The target is a type II toxin-antitoxin system RelE/ParE family toxin from Isosphaeraceae.

Target sequence: MKYRVVVTARARADAVEAFRWMFERSPDAAARWYVGLEKAIAALAETPMRHPVAEEESEHLGIPLRQMLYGRRRGVHRILFSIEHDVVTLHFIRHGAQGPIEH

Starting antibody Fv, with the heavy and light chains each numbered sequentially: VH: QVQLVQSGAEVKKPGASVKVSCKASGYTFTDHDIHWVRQAPGQGLEWMGWIDPEDGETNYTQMFQGRVTMTRDTSISTAYMEVSRLRSDDTAVYYCARDRDTETIDISLDVWGKGTTVTVSS VL: QSALTQPPSASGSPGQSVTISCTGTSSDIGRYGYVSWYQQHPGKAPKLMIYEVSLRPSGVPDRFSGSKSGNTASLTVSGLQAEDEADYYCSSTGLDGNLVFGGGTKLTVL

Structure prediction before any mutation:
Amino acid sequence: MKYRVVVTARARADAVEAFRWMFERSPDAAARWYVGLEKAIAALAETPMRHPVAEEESEHLGIPLRQMLYGRRRGVHRILFSIEHDVVTLHFIRHGAQGPIEH
Amino acid sequence: QVQLVQSGAEVKKPGASVKVSCKASGYTFTDHDIHWVRQAPGQGLEWMGWIDPEDGETNYTQMFQGRVTMTRDTSISTAYMEVSRLRSDDTAVYYCARDRDTETIDISLDVWGKGTTVTVSS
Amino acid sequence: QSALTQPPSASGSPGQSVTISCTGTSSDIGRYGYVSWYQQHPGKAPKLMIYEVSLRPSGVPDRFSGSKSGNTASLTVSGLQAEDEADYYCSSTGLDGNLVFGGGTKLTVL
């Protein structure tokens, strides 16, 4: 079963913000990071349930969220998404050191 | 197409060093980490460490810290692994393997060399 | 400092299904959830069969499937064939970014 992946305006803005931060430090690394991010997001179309529940954020926001970890040495980002029927919705992309999601 | 070709078998005495090469082809060498994994006769897989070919950064398992050196030559797309102060229990097949995607937290090794047998005997 | 536990052996008859377990802790499999599986025939290099718990590389038949529940990942081989007789290893990323392998499972096709 393939899922349809939807990226919210907030998640897209988060991705651009992370890209810009990396671009200022290394344009080549930022470009590779962004291309890889697009691939990782597209891969959520298959078995998105393989990614663990984000328990703290789910409780805080009252939405059942899962997290995909993306990155290694160049920084780990948490991609927070929900699944409803056959749709995966990306809500946030957060750097691993960022605090609780604010309204 | 994507391929890792390792150097040939080695026979060494205790106390010597061995350096195994791993030549990559069919992909951009600097885009993927190279991991080294060994397997003693009749035993399981043992991870030794990785090297990032782009900048030469390495990470070694604690057991090999101080005895292993991983290097690369980007001009010939080749990674190297050297183990010093060899002991008889270092007898194993040594594999190089490509990290599928170093931008994800998942470490999965999608391309493997055929292995280099290193025999350490007195 | 994670250890991944696999049964030392498993067996099945042709056409049947066999499941191989890989049990870790809440600090590796239970926390990250990312597990890979490798197949190794005698005298050959390992081959990646499953990555990211349940994804298959190109060229791996869909009779190989992966799953995870709690601290345990599972590899299921359905429609068992003679060439599936091999050693199977799970792996996961440790807390320090190191790779950890399970002890291996010898799958015998009866």

All structures and binding outcomes described here come from computation, and none has been measured.

Step 1 applies light-chain Asp96→Asn to the starting design, which serves as the template, the best design so far. Asp96 lies in CDR-L3 and has no lasting contact with the target. The change is predicted to be neutral, and the template stays as it is. Asn96 does not engage the target either. The amide keeps the size of aspartate while removing its charge, which seems to matter little at a position without a partner.

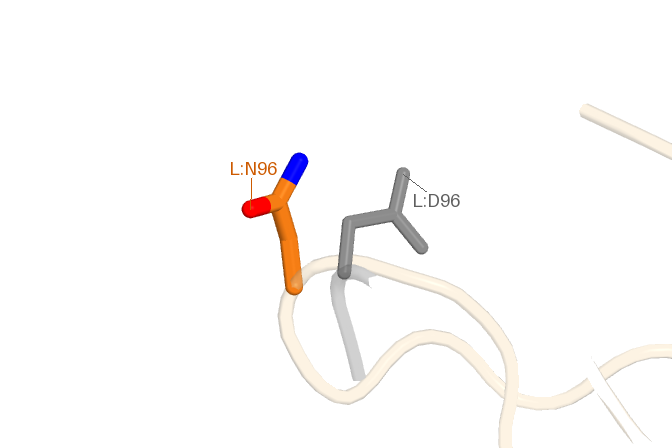
Light-chain Asp96→Asn, with the old side chain in gray and the new one in orange; target residues, blue in the close-ups, are too distant to appear here. The close-ups each come from a single predicted structure, whose polar contacts are dashed; the text goes by what most predictions agree on, which may be fewer bonds.

Step 2 lengthens an acidic side chain in CDR-H1 through heavy-chain Asp31→Glu. The aspartate only grazes target Arg32. Predicted affinity is about the same, so the change is not kept. Glu31 holds no steady contact with the target. Its extra reach does not produce a salt bridge, and the marginal contact it gives up was probably worth little.

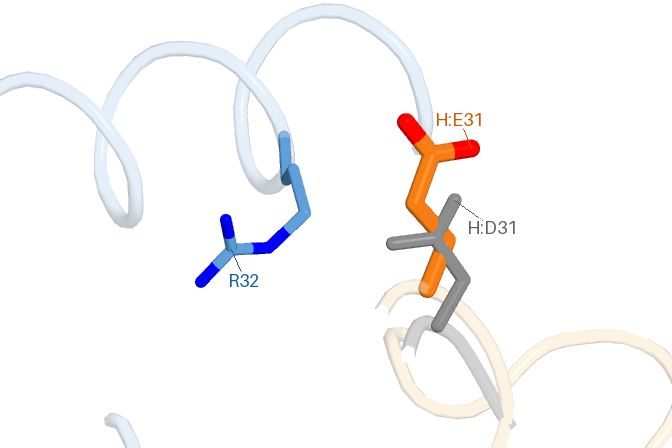
Heavy-chain Asp31→Glu, shown with target Arg32.

Step 3 makes the same exchange in CDR-H3, heavy-chain Asp99→Glu, where the aspartate forms a salt bridge with Arg72 in a target loop. This variant is predicted to bind better and becomes the template. Glu99 preserves the bridge, while the contacts around it rearrange. Heavy-chain Glu103 comes to rest against target Lys39 and Ala40, and heavy-chain Thr104 against target Met68. Heavy-chain Glu54 loses its salt bridge to target Arg32, as does heavy-chain Glu103 to target Arg74, and the backbone hydrogen bond from heavy-chain Asp101 to target Arg72 disappears. The longer side chain may let CDR-H3 settle more snugly against the target's helix and strand, with the added packing outweighing the lost polar contacts.

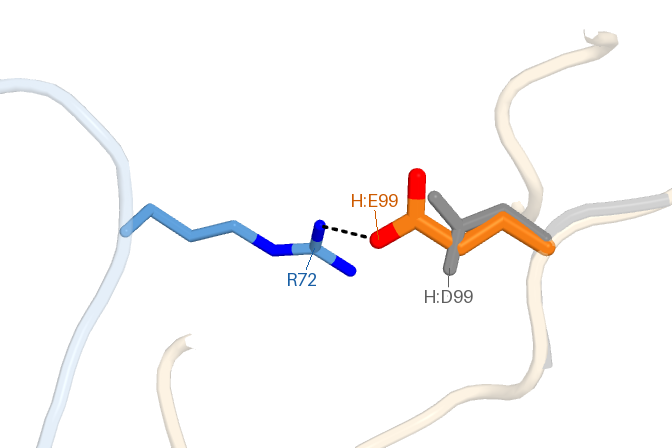
Heavy-chain Asp99→Glu beside target Arg72, with the old binder overlaid on the new pose.

Step 4 introduces heavy-chain Asp52→Pro in CDR-H2. Asp52, which forms a salt bridge with target Arg73 in the starting design, only brushes that residue in the current template. The modelled interaction gets much weaker, and the aspartate is retained. Pro52 does lie against Arg73, so the result is not a simple loss of contact. Proline removes a negative charge near the arginine, lacks a backbone NH and restricts backbone geometry, any of which could disturb how this loop meets the target.

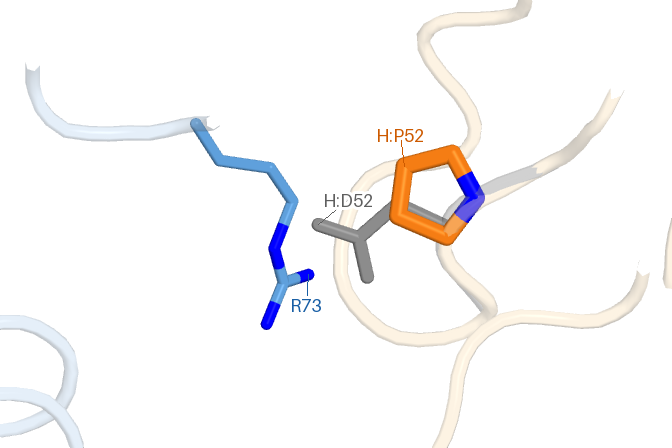
Heavy-chain Asp52→Pro beside target Arg73, with the old binder superimposed on the new pose.

Step 5 removes a hydroxyl group from CDR-L1 with light-chain Tyr32→Phe. The tyrosine makes only glancing contact with target Pro52 and Leu69. By the model, the variant is about as likely to bind as the template, which is left unchanged. Phe32 packs against Leu69. An aromatic ring suits this nonpolar patch in either form, and the hydroxyl appears dispensable.

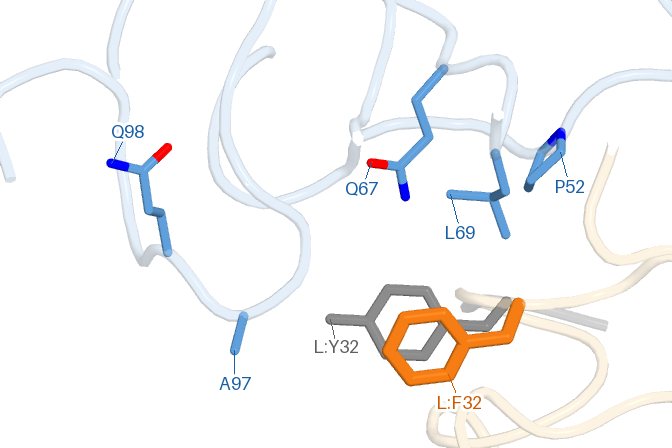
Light-chain Tyr32→Phe among target Pro52, Gln67, Leu69, Ala97 and Gln98.

Step 6 is light-chain Glu52→Thr, in CDR-L2. The glutamate forms a salt bridge with Arg50, which sits in a helix of the target. Predicted affinity is far lower, and the change is dropped. The model cannot place the variant on the target with confidence, so no new contacts can be assigned. Threonine is short and uncharged, and the likely cause is that it leaves Arg50 without its acidic partner.

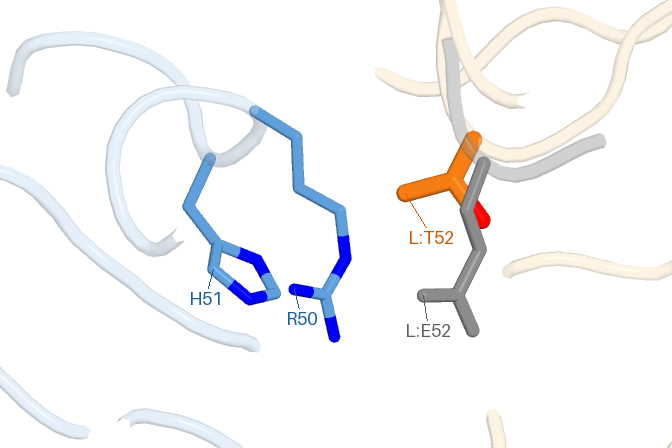
Light-chain Glu52→Thr, shown with target Arg50 and His51.

Step 7 combines heavy-chain Asp33→Leu, light-chain Tyr32→Met and light-chain Glu52→Ser. In the template, Asp33 of CDR-H1 forms a salt bridge with target Arg73, Tyr32 lightly touches target Pro52 and Leu69, and Glu52 pairs with target Arg50. The combination is predicted to be strongly deleterious, and none of it is carried forward. No reliable binding arrangement emerges. Removing the acid at light-chain position 52 might suffice, given step 6, and leucine cannot balance the charge of Arg73, but the effects of the individual changes cannot be separated.

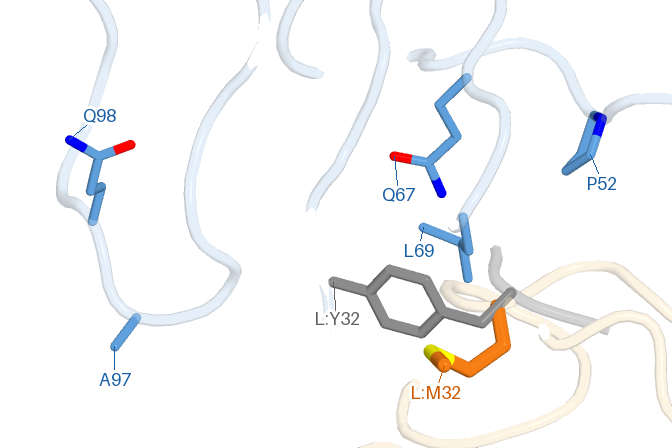
Light-chain Tyr32→Met with target Pro52, Gln67, Leu69, Ala97 and Gln98.

Step 8 returns to light-chain Asp96→Asn, now on the template that carries heavy-chain Glu99. Asp96 still has no persistent partner on the target. Predicted affinity is again essentially unchanged, and the template stands. Asn96 also stays clear of the target, which suggests that the rearrangement in step 3 has not made this charge any more relevant.

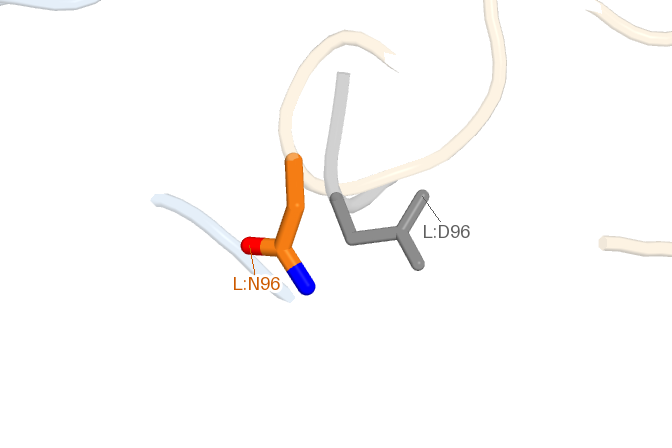
Light-chain Asp96→Asn, with no target residue near enough to be drawn.

Step 9 brings together heavy-chain Glu103→Ser and Thr104→Asn in CDR-H3 and light-chain Leu55→Lys in CDR-L2. Glu103 lies against target Lys39, Ala40 and Tyr70, and its backbone hydrogen-bonds to that of target Gly71. Thr104 contacts target Met68, and Leu55 leans on target Arg50. The variant is predicted to bind much worse and is discarded. Its position on the target is too uncertain for contacts to be read. Serine offers less packing surface, asparagine is a more polar neighbour for methionine, and lysine puts a positive charge beside an arginine. Each is a plausible cost, though none is tested alone.

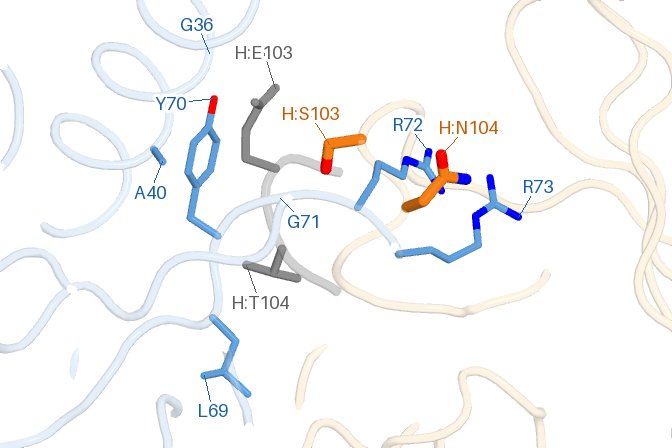
Heavy-chain Glu103→Ser and Thr104→Asn, with the variant overlaid on the earlier design's pose near target Gly36, Ala40 and Leu69 through Arg73.

Step 10 examines heavy-chain Ile105→Asp in CDR-H3. The isoleucine side chain nestles against target Leu69 and Val76, while its backbone hydrogen-bonds to the backbone of Leu69. By the model, the variant is far less likely to bind, so Ile105 stays. Asp105 keeps the backbone bond and the contact with Leu69 and adds a backbone bond to target Gly71, but it no longer contacts Val76. Placing a carboxylate against nonpolar side chains probably costs much more than the added hydrogen bond returns.

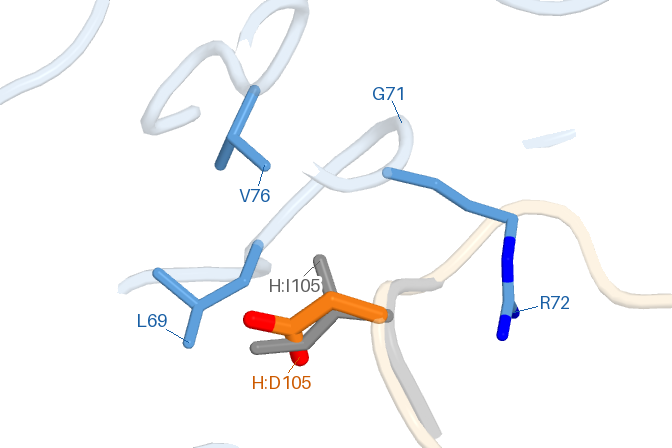
Heavy-chain Ile105→Asp with target Leu69, Gly71, Arg72 and Val76.

Step 11 shortens a CDR-H3 side chain with heavy-chain Glu103→Asp. The glutamate rests on target Lys39, Ala40 and Tyr70 and shares a backbone hydrogen bond with target Gly71. The modelled interaction gets weaker, and the template keeps its glutamate. Asp103 retains the contacts with Ala40, Tyr70 and Gly71, and forms a salt bridge with Lys39 in place of packing against it. These contacts do not readily explain the decline. Possibly the longer side chain fills the space better, and an exposed salt bridge is poor compensation.

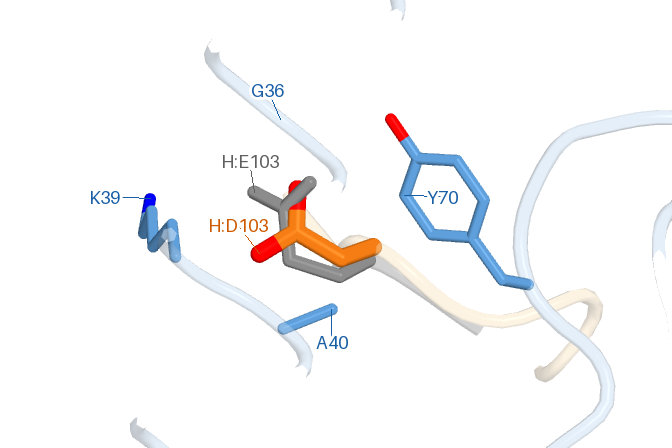
Heavy-chain Glu103→Asp with target Gly36, Lys39, Ala40 and Tyr70.

Step 12 adds a methyl group to CDR-L1 through light-chain Gly33→Ala. The glycine has no steady contact with the target. The change is predicted to be beneficial and enters the template. Ala33 makes no steady contact either, so direct interactions do not account for the gain. Alanine allows fewer backbone conformations than glycine and may steady the loop next to light-chain Tyr34, which does engage the target.

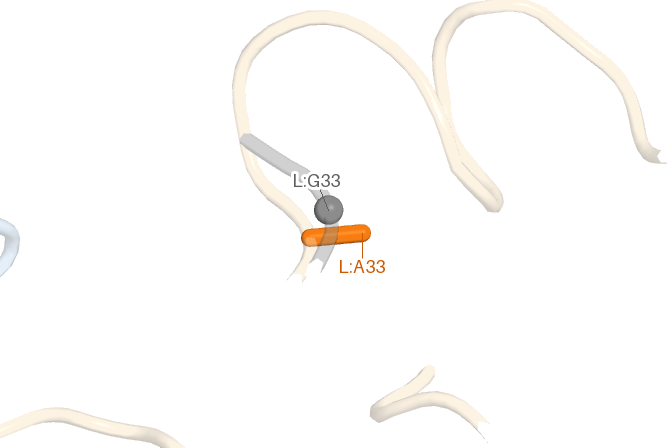
Light-chain Gly33→Ala, with no target residue within drawing distance.

Step 13 replaces a large aromatic residue in CDR-H2, heavy-chain Trp50→Ala. The tryptophan lies against target Arg73. The variant is predicted to bind about as well as the template and is not adopted. Ala50 has no lasting target contact, and a salt bridge between heavy-chain Glu57 and Arg73 is also lost. Tryptophan is often a good partner for arginine, yet here it seems to contribute little, perhaps because other acidic residues remain near Arg73.

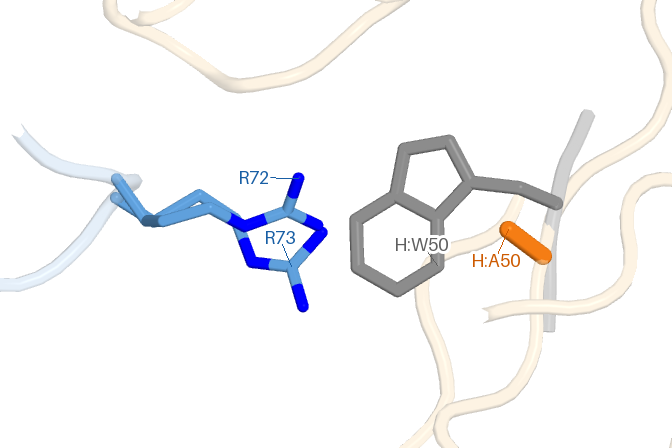
Heavy-chain Trp50→Ala beside target Arg72 and Arg73.

Step 14 tests light-chain Tyr34→Glu in CDR-L1. The tyrosine fits against target His51, Pro52 and Leu69, and hydrogen-bonds to His51 and to the backbone of Leu69. Predicted affinity is much lower, and the template is unaltered. The model finds no dependable placement for this variant. Glutamate can accept hydrogen bonds, but it lacks the ring and brings a charge into a partly nonpolar site, which probably makes it a poor substitute.

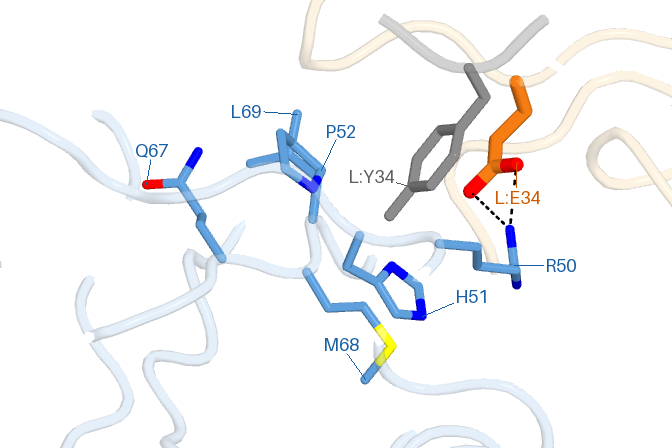
Light-chain Tyr34→Glu with target Arg50, His51, Pro52, Gln67, Met68 and Leu69.

Step 15 changes all three light-chain CDRs, with Tyr32→Phe, Val53→Gln and Gly97→Gln. In the current template, Tyr32 contacts target Leu69 and hydrogen-bonds to the backbone of target Gln98, Val53 only skims target Arg50, and Gly97 has no regular partner. The modelled interaction gets stronger, and all three changes pass into the template.

Gln53 now lies along Arg50 and hydrogen-bonds to its backbone, and Gln97 does the same with target Arg73. Phe32 has no steady target contact, but light-chain Ile29 moves against target Pro52, Gln67 and Leu69. A salt bridge from light-chain Arg31 to target Glu56 is lost. Glutamine is long enough to flank an arginine while its amide reaches the main chain, which may explain the gain. Tyr32→Phe alone is predicted to be neutral on the earlier template of step 5, but no single change can be credited here.

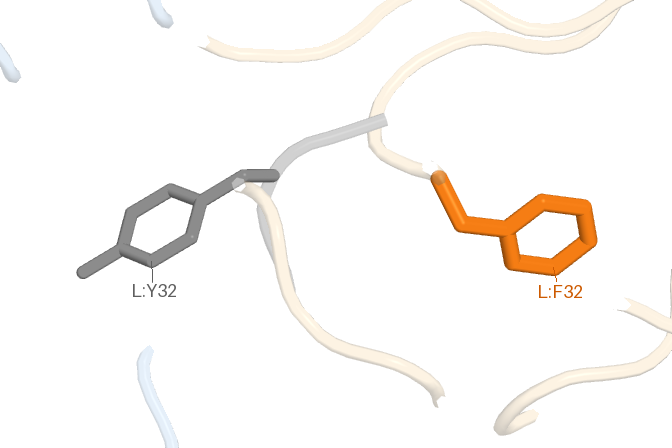
Light-chain Tyr32→Phe, with the old binder overlaid on the new pose and no target residue close enough to show.

Step 16 places a small amide in CDR-L1 with light-chain Tyr34→Asn. The tyrosine still packs against target His51, Pro52 and Leu69, with hydrogen bonds to His51 and the Leu69 backbone. The change is predicted to be strongly deleterious and is not retained. Asn34 has no stable target contact, and the binder shifts on the target. Light-chain Ile29 leaves Pro52 and Leu69, and light-chain Gln53 no longer lies along target Arg50. Together with step 14, this suggests that the site needs the bulk and reach of tyrosine, and that a smaller polar side chain, charged or neutral, cannot hold the light chain in place.

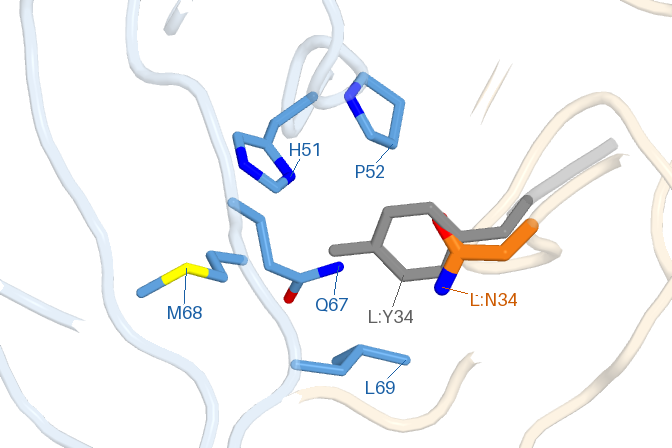
Light-chain Tyr34→Asn with target His51, Pro52, Gln67, Met68 and Leu69.

The best design overall is the template from step 15. It carries heavy-chain Asp99→Glu and light-chain Tyr32→Phe, Gly33→Ala, Val53→Gln and Gly97→Gln. It is predicted to bind far better than the starting design, and its interface is modelled with confidence.

Final sequence: VH: QVQLVQSGAEVKKPGASVKVSCKASGYTFTDHDIHWVRQAPGQGLEWMGWIDPEDGETNYTQMFQGRVTMTRDTSISTAYMEVSRLRSDDTAVYYCARERDTETIDISLDVWGKGTTVTVSS VL: QSALTQPPSASGSPGQSVTISCTGTSSDIGRFAYVSWYQQHPGKAPKLMIYEQSLRPSGVPDRFSGSKSGNTASLTVSGLQAEDEADYYCSSTGLDQNLVFGGGTKLTVL

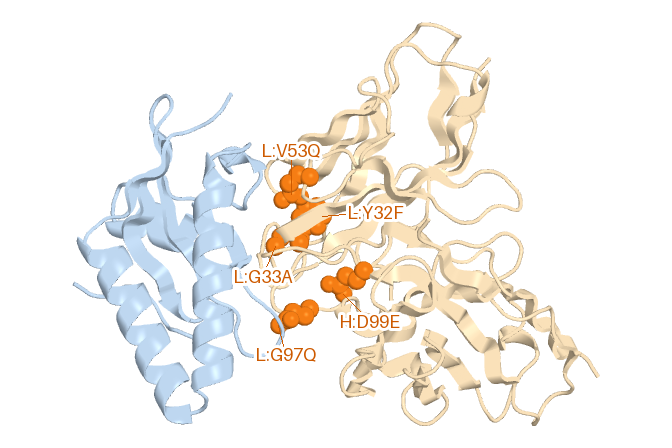
The whole final complex, with the target in pale blue, the binder in pale orange and the side chains that differ from the start as orange spheres.

For this target, the predictions favor a nonpolar centre built around Leu69 and flanked by partners for Arg50 and Arg73. At the centre, light-chain position 34 calls for tyrosine, which both packs and hydrogen-bonds, and heavy-chain position 105 for a hydrophobic side chain such as isoleucine that reaches target Val76. Light-chain Ile29 and Leu95 also contact Leu69. Glutamate is preferred to aspartate at heavy-chain position 103, against target Lys39, Ala40 and Tyr70. It is also preferred at heavy-chain position 99, although the salt bridge to target Arg72 is not among the final contacts.

Target Arg50 is best served by an acid at light-chain position 52, with light-chain Gln53 and Leu55 alongside. Target Arg73 is met by heavy-chain Asp33 and Asp52 and light-chain Gln97, though the support for Asp33, Leu55 and the glutamines comes only from combined changes. Alanine is favored over glycine at light-chain position 33, while heavy-chain positions 31 and 50 and light-chain positions 32 and 96 tolerate the single changes tried. The predictions argue against removing the acid opposite Arg50, placing proline at heavy-chain position 52, putting a carboxylate at heavy-chain position 105, or trading light-chain Tyr34 for a smaller polar residue.